# Edits to a nanobody against a Streptomyces zinc finger domain-containing protein

The target is a zinc finger domain-containing protein from Streptomyces, possibly a single domain of it.

Target sequence: MTSRAQLRLPQIEMRCSWCQASPGDPCTNQRGNRARRTDTHTARRDLWVIATTACPDCQAPAGTGCSAANGLPLTGVHPQREKSAADEHARAVEESSRNVQGRAERPR

Starting nanobody, numbered sequentially along the chain: QVQLAESGGGLVQPGGSLRLSCSASGGFDFINSMGWYRQAPGKQRELVASIDMRDDSNTNYADSVKGRFTISRDNVEKRVYLEMNNLKPEDTAVYYCNARRFGVDYWGQGTQVTVSS

In silico complex, binder last:
Amino acid sequence: MTSRAQLRLPQIEMRCSWCQASPGDPCTNQRGNRARRTDTHTARRDLWVIATTACPDCQAPAGTGCSAANGLPLTGVHPQREKSAADEHARAVEESSRNVQGRAERPR
Amino acid sequence: QVQLAESGGGLVQPGGSLRLSCSASGGFDFINSMGWYRQAPGKQRELVASIDMRDDSNTNYADSVKGRFTISRDNVEKRVYLEMNNLKPEDTAVYYCNARRFGVDYWGQGTQVTVSS
């Protein structure tokens, strides 16, 4: 239940398909005995990108992986999709902070 | 973005029951958890109950409501319910639906529950 505030990467809430780290837990090496402290496996980030947004490049809807130009599944995600997911998350974080903390929308 | 709508609050006598409902909308495929918080006048907002929306096996309850309140979910409609039984005056508060998605909390407008004779 407790969130891992020190790991603020949104993909931490996905299960990692590479190392099998549970939601909320850091990625580890394949043996499971060394935790990554500052990032996650690319596979985990890609899962979060896919879950978050449609791809502006290949038009894959949210929840569906990207396709390459030849129609075959892309390994990973298109860079534009990753940027879209990051932008969407940043907006959500900012809106949540303004609405939840009780601070008046200001002019300063 | 996730939008939440609560219903089911009201005025009841001690020992009574209420059922709260909350629906989530916003055209998304992924919510990590949903739940209920409450805030009485002059007090901080506190967790009442939460439920994982993914693996569906994990619930959490505040100690003060264990055995009296039950949270449940409908994943198809992205909806959660809070059955509140044996209500006490100290349960009087505004109850807020919460959803958590990728580390961001979303809140409903709140629904008043008042337990008074």

All structures and binding outcomes described here are computed predictions, with no measured affinities behind them.

## Phe102Tyr

The first variant adds a hydroxyl to the binder's Phe102, a CDR3 residue that rests against Met14, Trp48 and Ala51 of the target. The edit is predicted to destabilize the complex severely, and the starting design remains the running best. No reliable pose emerges. The ring's neighbors are largely nonpolar, so the hydroxyl probably either crowds them or loses its water without finding a hydrogen-bond partner.

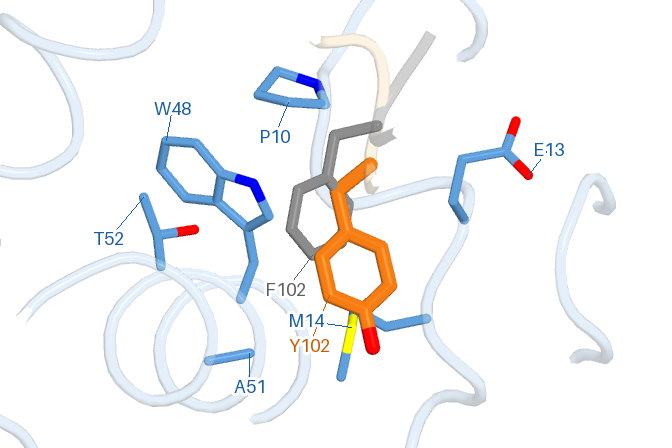
Phe102Tyr beside target Met14, Trp48 and Ala51, with the old side chain gray, the new one orange and target residues blue. Throughout, dashed lines are the polar contacts of just the one model drawn; the text goes by what most predictions agree on, which may be fewer bonds.

## Arg54Tyr and Asp55Glu

In CDR2, Arg54 has no consistent contact with the target, and Asp55 only grazes target Arg15. Replacing them with tyrosine and glutamate gives a better predicted binder, which becomes the running best.

Tyr54 lies against target Met14 and Pro23 and hydrogen-bonds to the backbone of Arg15, while Glu55 meets that arginine's side chain in a salt bridge. The pose shifts, bringing binder Phe102 onto target Pro10. An aromatic face and a longer acid plausibly suit this patch, although their separate contributions are unknown.

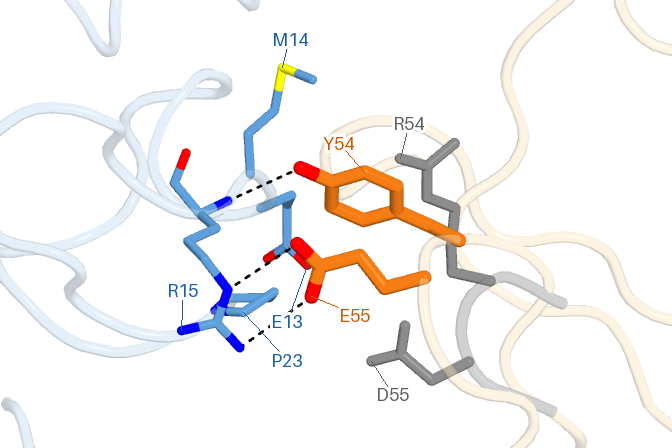
Arg54Tyr and Asp55Glu with target Met14, Arg15 and Pro23.

## Asp29Glu and Asn32Leu

This variant alters CDR1, where Asp29 brushes target Ala62 and Asn32 hydrogen-bonds to the backbone of target Glu13. Predicted affinity is far lower than for the running best, and the pair is dropped. The binder has no dependable placement. Leucine cannot make asparagine's side-chain hydrogen bond, but this variant alone cannot assign the loss to either edit.

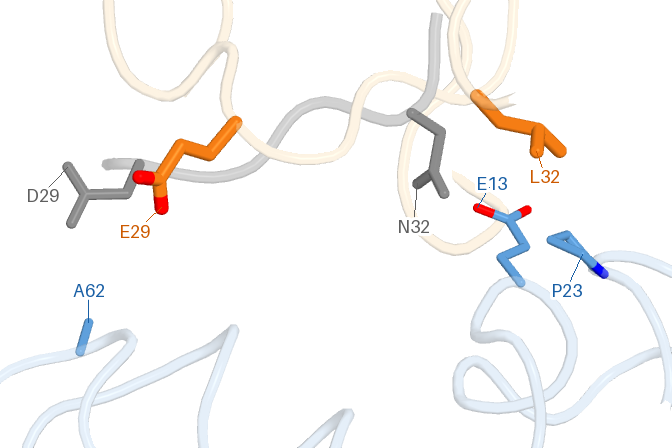
Asp29Glu and Asn32Leu with target Glu13, Pro23 and Ala62.

## Tyr106Leu

The binder's Tyr106, at the end of CDR3, makes only glancing contact with target Ala92. Leucine here is computed to be highly unfavorable, yielding no trustworthy pose, so tyrosine stays. So slight a contact does not explain the loss; the ring may instead support the conformation of CDR3.

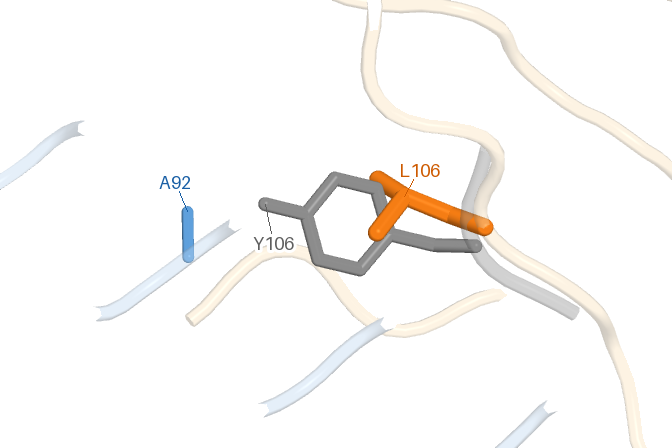
Tyr106Leu near target Ala92.

## Asp29Glu

Here CDR1's Asp29, which skims target Ala62, is lengthened with no accompanying edit. Predicted affinity is essentially unchanged, and the running best keeps aspartate. Glu29 touches the alanine just as lightly, consistent with a peripheral position where extra reach finds no new partner.

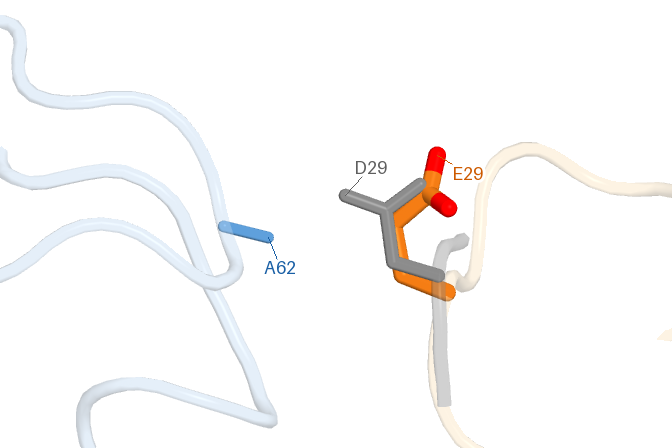
Asp29Glu near target Ala62.

## Asn32Leu

The other CDR1 edit, taken alone, gives up Asn32's hydrogen bond to the backbone of target Glu13. The variant is predicted to bind more tightly and becomes the running best.

Leu32 now nestles against Glu13. Binder Phe30 trades its contact with target Ala51 for one with Glu13, and binder Phe102 gains a backbone hydrogen bond to the same glutamate. Binder Arg100 also comes close to the like charge of target Arg106. A closer fit around Glu13 seems to outweigh that repulsion and the lost bond. Neither Asp29Glu nor Asn32Leu is harmful alone, and the contacts do not explain their poor showing together.

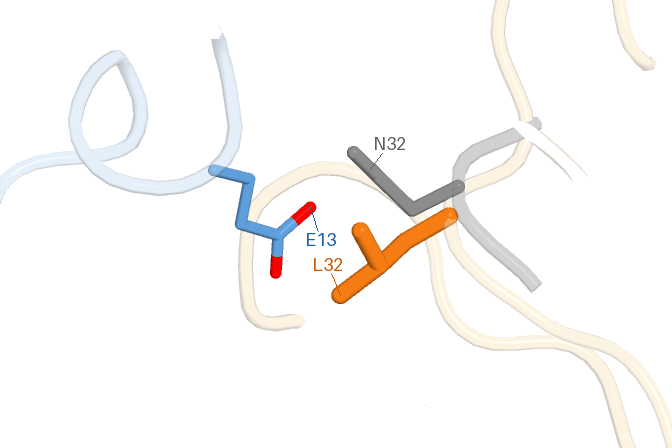
Asn32Leu with target Glu13.

## Leu32His and Glu55Trp

Leu32 in CDR1 sits against target Glu13, and Glu55 in CDR2 forms the salt bridge with target Arg15. With histidine and tryptophan in their places, the variant is predicted to bind about as tightly as the running best, and neither edit is kept.

His32 preserves the Glu13 contact. Trp55 forfeits the salt bridge but covers target Met14, Arg15 and Pro23 and hydrogen-bonds to the Glu13 backbone. Meanwhile, binder Tyr54 loses Met14 and Pro23. The indole appears to take over surface that its neighbor already covered, which may be why nothing is gained overall.

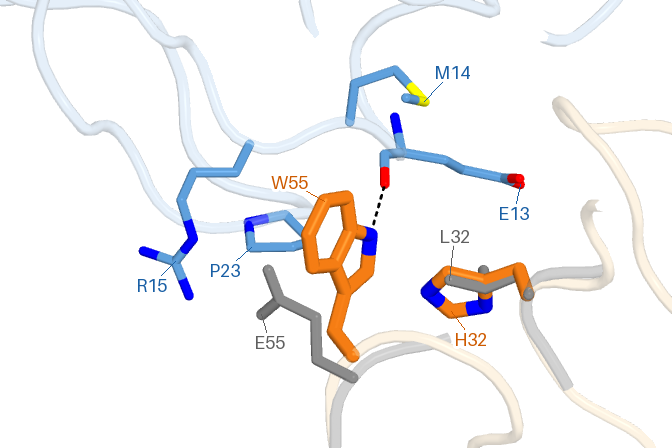
Leu32His and Glu55Trp with target Glu13, Met14, Arg15 and Pro23.

## Phe28Leu and Val104Trp

Phe28 in CDR1 has no lasting target contact, whereas Val104 in CDR3 lies against Ala92 and Val93 on a target helix. Changing them to leucine and tryptophan produces a much poorer predicted binder without a credible pose, and both edits are discarded. Tryptophan may be too large for valine's place against the helix, though losing Phe28 could also disturb CDR1.

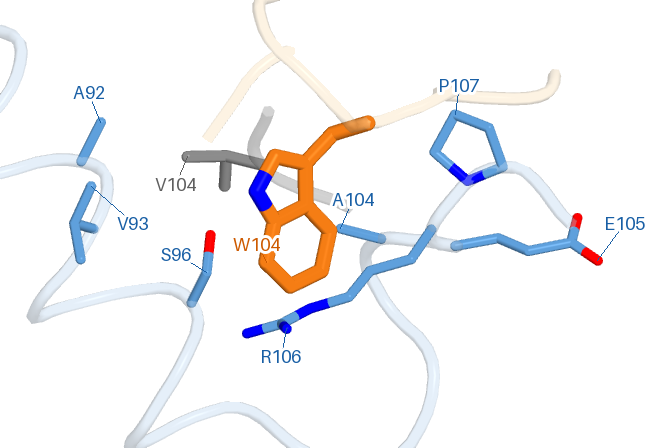
Val104Trp with target Ala92, Val93, Ser96 and Arg106.

## Gly103Met

Gly103 in CDR3 makes a backbone hydrogen bond to target Glu13. Giving it a methionine side chain is predicted to destabilize the complex greatly, so the running best is unchanged.

Met103 keeps the hydrogen bond and reaches target Arg8, Pro10 and Glu13. Binder Asp105 gains a backbone hydrogen bond to target Ser96, and binder Arg100 no longer lies close to the charge of target Arg106. These apparently helpful changes do not account for the outcome, which shows that added contacts need not raise predicted affinity.

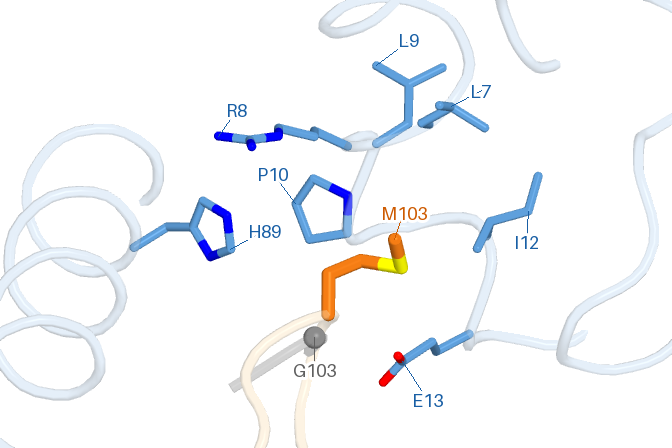
Gly103Met with target Arg8, Pro10 and Glu13.

## Ile31Arg

Ile31 belongs to CDR1 and makes no persistent contact with the target. The arginine variant is predicted to bind far more weakly and is set aside, with no well-defined pose. No lost target contact explains this. Isoleucine may help to hold the loop in shape, a role for which a long, charged side chain would be poorly suited.

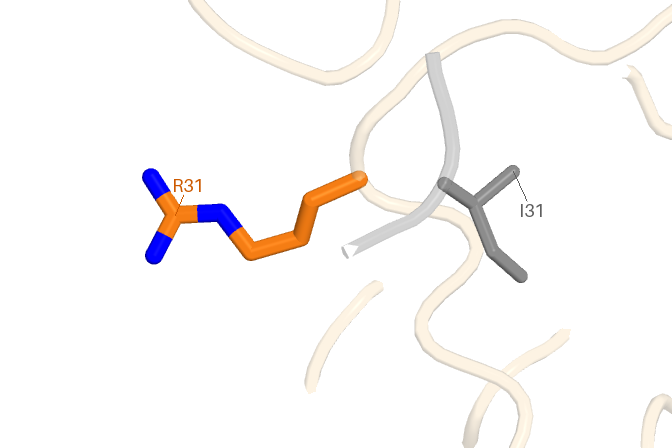
Ile31Arg laid onto the earlier design's pose, with no target residue near enough to be drawn.

## Phe30Tyr and Arg100Tyr

Phe30 in CDR1 contacts target Glu13 and Met14. Arg100 in CDR3 forms a salt bridge with Glu13 while lying against target Arg106. Turning both into tyrosine is computed to be strongly unfavorable, and neither edit is retained. The pose becomes uncertain. Removing the salt bridge is a likely cause, but a new hydroxyl beside Met14 could also contribute.

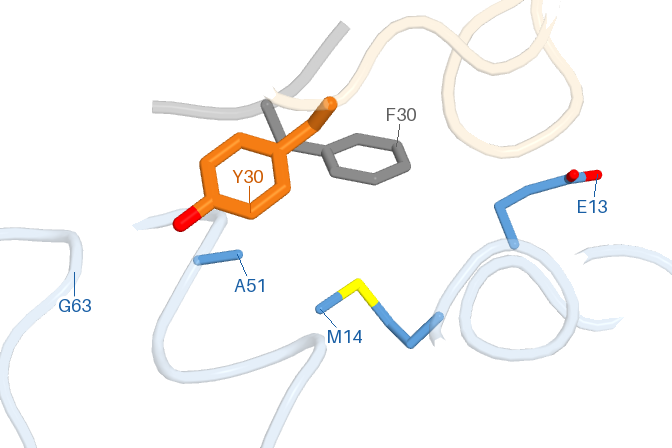
Phe30Tyr with target Glu13, Met14 and Ala51.

## Leu32Asn and Gly103Arg

Both binder positions engage target Glu13, Leu32 through its side chain and Gly103 through a backbone hydrogen bond. With asparagine restored at 32 and arginine at 103, predicted affinity is lower, and the running best stands.

Arg103 stretches across target Leu7, Arg8, Leu9, Pro10, Ile12 and Glu13, keeping the Glu13 bond and adding hydrogen bonds to the backbones of Leu7 and Arg8. Asn32 regains its bond to the Glu13 backbone, and binder Phe30 moves from Glu13 back to target Ala51. Undoing the favorable leucine could explain the decline, so the effect of Arg103 itself is unresolved.

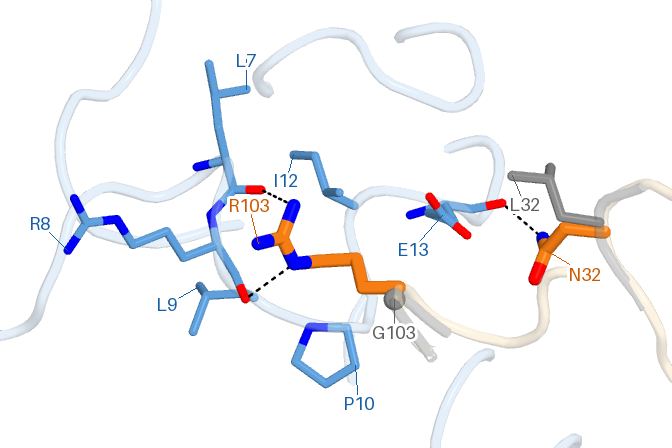
Leu32Asn and Gly103Arg with the target segment from Leu7 to Glu13.

## Ser33Asp and Gly103Arg

Ser33 in CDR1 hydrogen-bonds to target Arg106. Its replacement by aspartate accompanies arginine in place of Gly103, the backbone partner of target Glu13. This combination is a far poorer predicted binder, lacks a reliable pose and is not carried forward.

Arg103 allowed a defined pose in the preceding variant, which casts some suspicion on Asp33. Although an acid might seem to suit Arg106, it could be too bulky here or be repelled by Glu13. Neither edit is isolated, however.

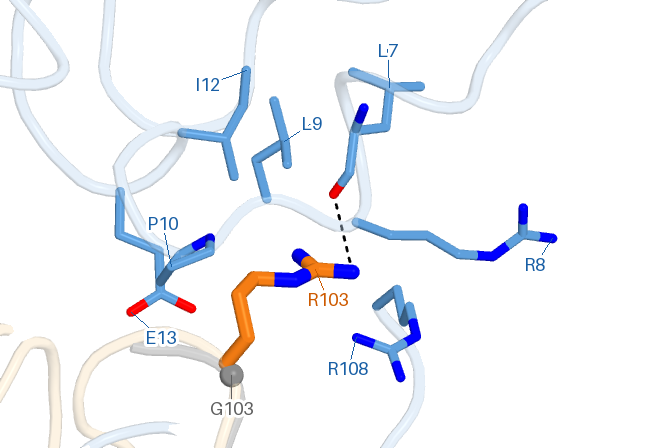
Gly103Arg with target Leu7, Arg8, Pro10, Glu13 and Arg108.

## Arg100Asp

This edit reverses the charge of binder Arg100, which pairs with target Glu13 but also abuts target Arg106. It is predicted to destabilize the complex markedly, with no convincing pose, and arginine stays. Aspartate would remove the repulsion from Arg106 while breaking the salt bridge and placing an acid near Glu13. The pairing with Glu13 appears to matter more.

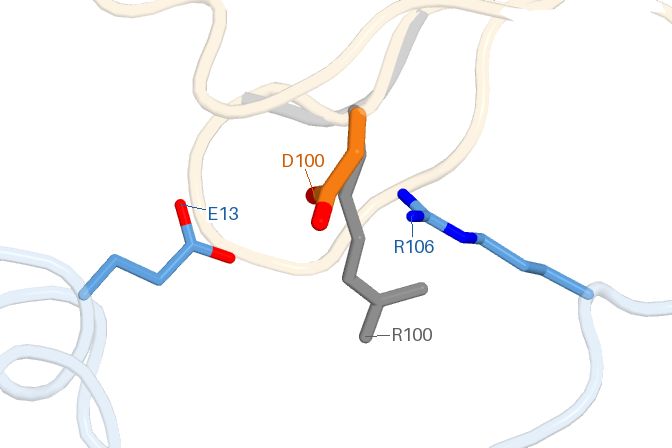
Arg100Asp laid onto the earlier design's pose, with target Glu13 and Arg106.

## Gly103Leu

Leucine is next to replace Gly103, whose contact is the backbone hydrogen bond to target Glu13. The edit is predicted to stabilize the complex and is carried forward into a new running best.

Leu103 preserves that bond and settles against target Arg8, Leu9, Pro10 and Glu13. Its compact, branched side chain may fill this space at a lower cost in flexibility than methionine or arginine. That inference is tentative, since methionine touches much the same residues with a very different result.

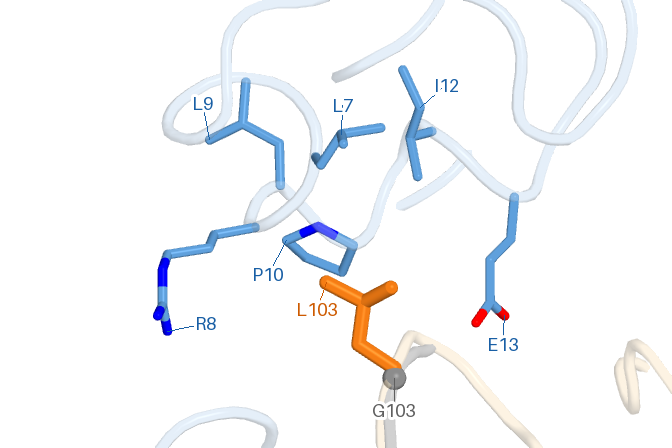
Gly103Leu with target Arg8, Leu9, Pro10 and Glu13.

## Leu32Asn and Glu55Asp

Leu32 in CDR1 leans on target Glu13, while Glu55 in CDR2 now contacts target Pro23 as well as forming its salt bridge with Arg15. Returning both to their starting residues gives a variant predicted to bind much more weakly, and the reversions are rejected.

Asn32 still touches Glu13, but Asp55 scarcely reaches Arg15 and the salt bridge is gone. Binder Phe30 loses Glu13, and binder Tyr54 loses target Met14. The shorter acid and the smaller packing surface around Glu13 may both contribute.

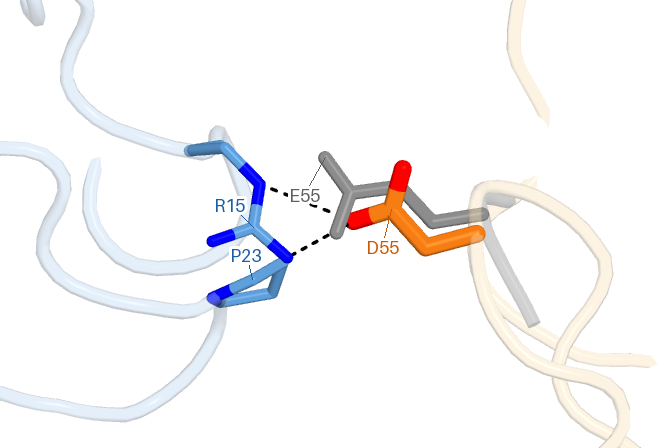
Glu55Asp with target Arg15 and Pro23.

## Arg100Ser and Val104Tyr

Within CDR3, Arg100 pairs with target Glu13 beside target Arg106, and Val104 meets target Ala92 and Val93. With serine and tyrosine at these positions, predicted affinity falls sharply, and the running best is retained. No dependable pose is found. The variant both removes the salt bridge and puts a large ring against the helix, and either could be responsible.

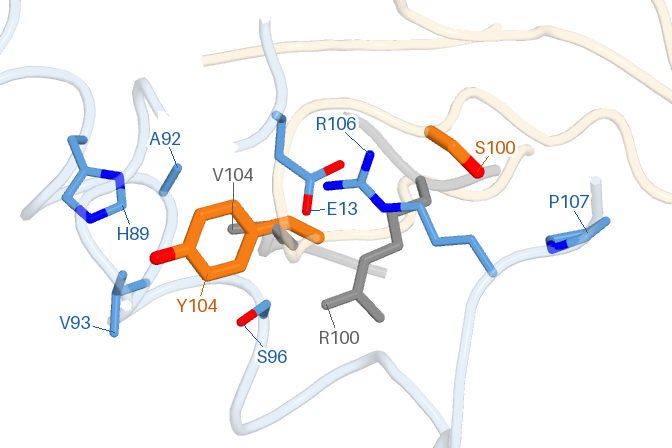
Arg100Ser and Val104Tyr with target Glu13, Ala92, Val93 and Arg106.

## The final design

The best design overall carries Asn32Leu, Arg54Tyr, Asp55Glu and Gly103Leu. It is a far better predicted binder than the starting nanobody, and its interface is modelled with confidence.

Final sequence: QVQLAESGGGLVQPGGSLRLSCSASGGFDFILSMGWYRQAPGKQRELVASIDMYEDSNTNYADSVKGRFTISRDNVEKRVYLEMNNLKPEDTAVYYCNARRFLVDYWGQGTQVTVSS

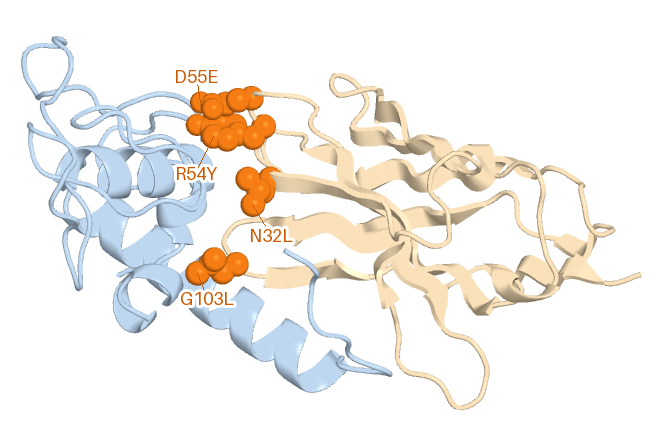
The final complex, with the target pale blue, the binder pale orange and side chains that differ from the start as orange spheres.

## What this target wants from a binder

The predictions favor a binder organized around target Glu13. Binder Arg100 supplies its salt bridge, Phe30 and Leu32 enclose it, and residues 102 and 103 make backbone hydrogen bonds to it. Position 102 favors phenylalanine against target Pro10, Met14, Trp48 and Ala51, and position 103 favors leucine along target Arg8 to Pro10.

In CDR2, the favored pairing is an aromatic residue at 54, over target Met14 and Pro23, with a glutamate at 55 long enough to reach target Arg15. Trp55 with His32 is computed to do about as well. The small, nonpolar binder Val104 fits against target Ala92 and Val93, while binder Ser33, Asn98 and Asp105 give target Arg106 polar partners.

The predictions disfavor tyrosine at binder position 102, methionine at 103 and an acid at 100. Other replacements of Arg100, large rings at 104, Arg103 and Asp33 also fare poorly, though only in combination with other edits, and Glu29 is best not paired with Leu32. Binder Ile31 and Tyr106 are worth preserving despite having little or no target contact, possibly because they shape the loops that carry the interface.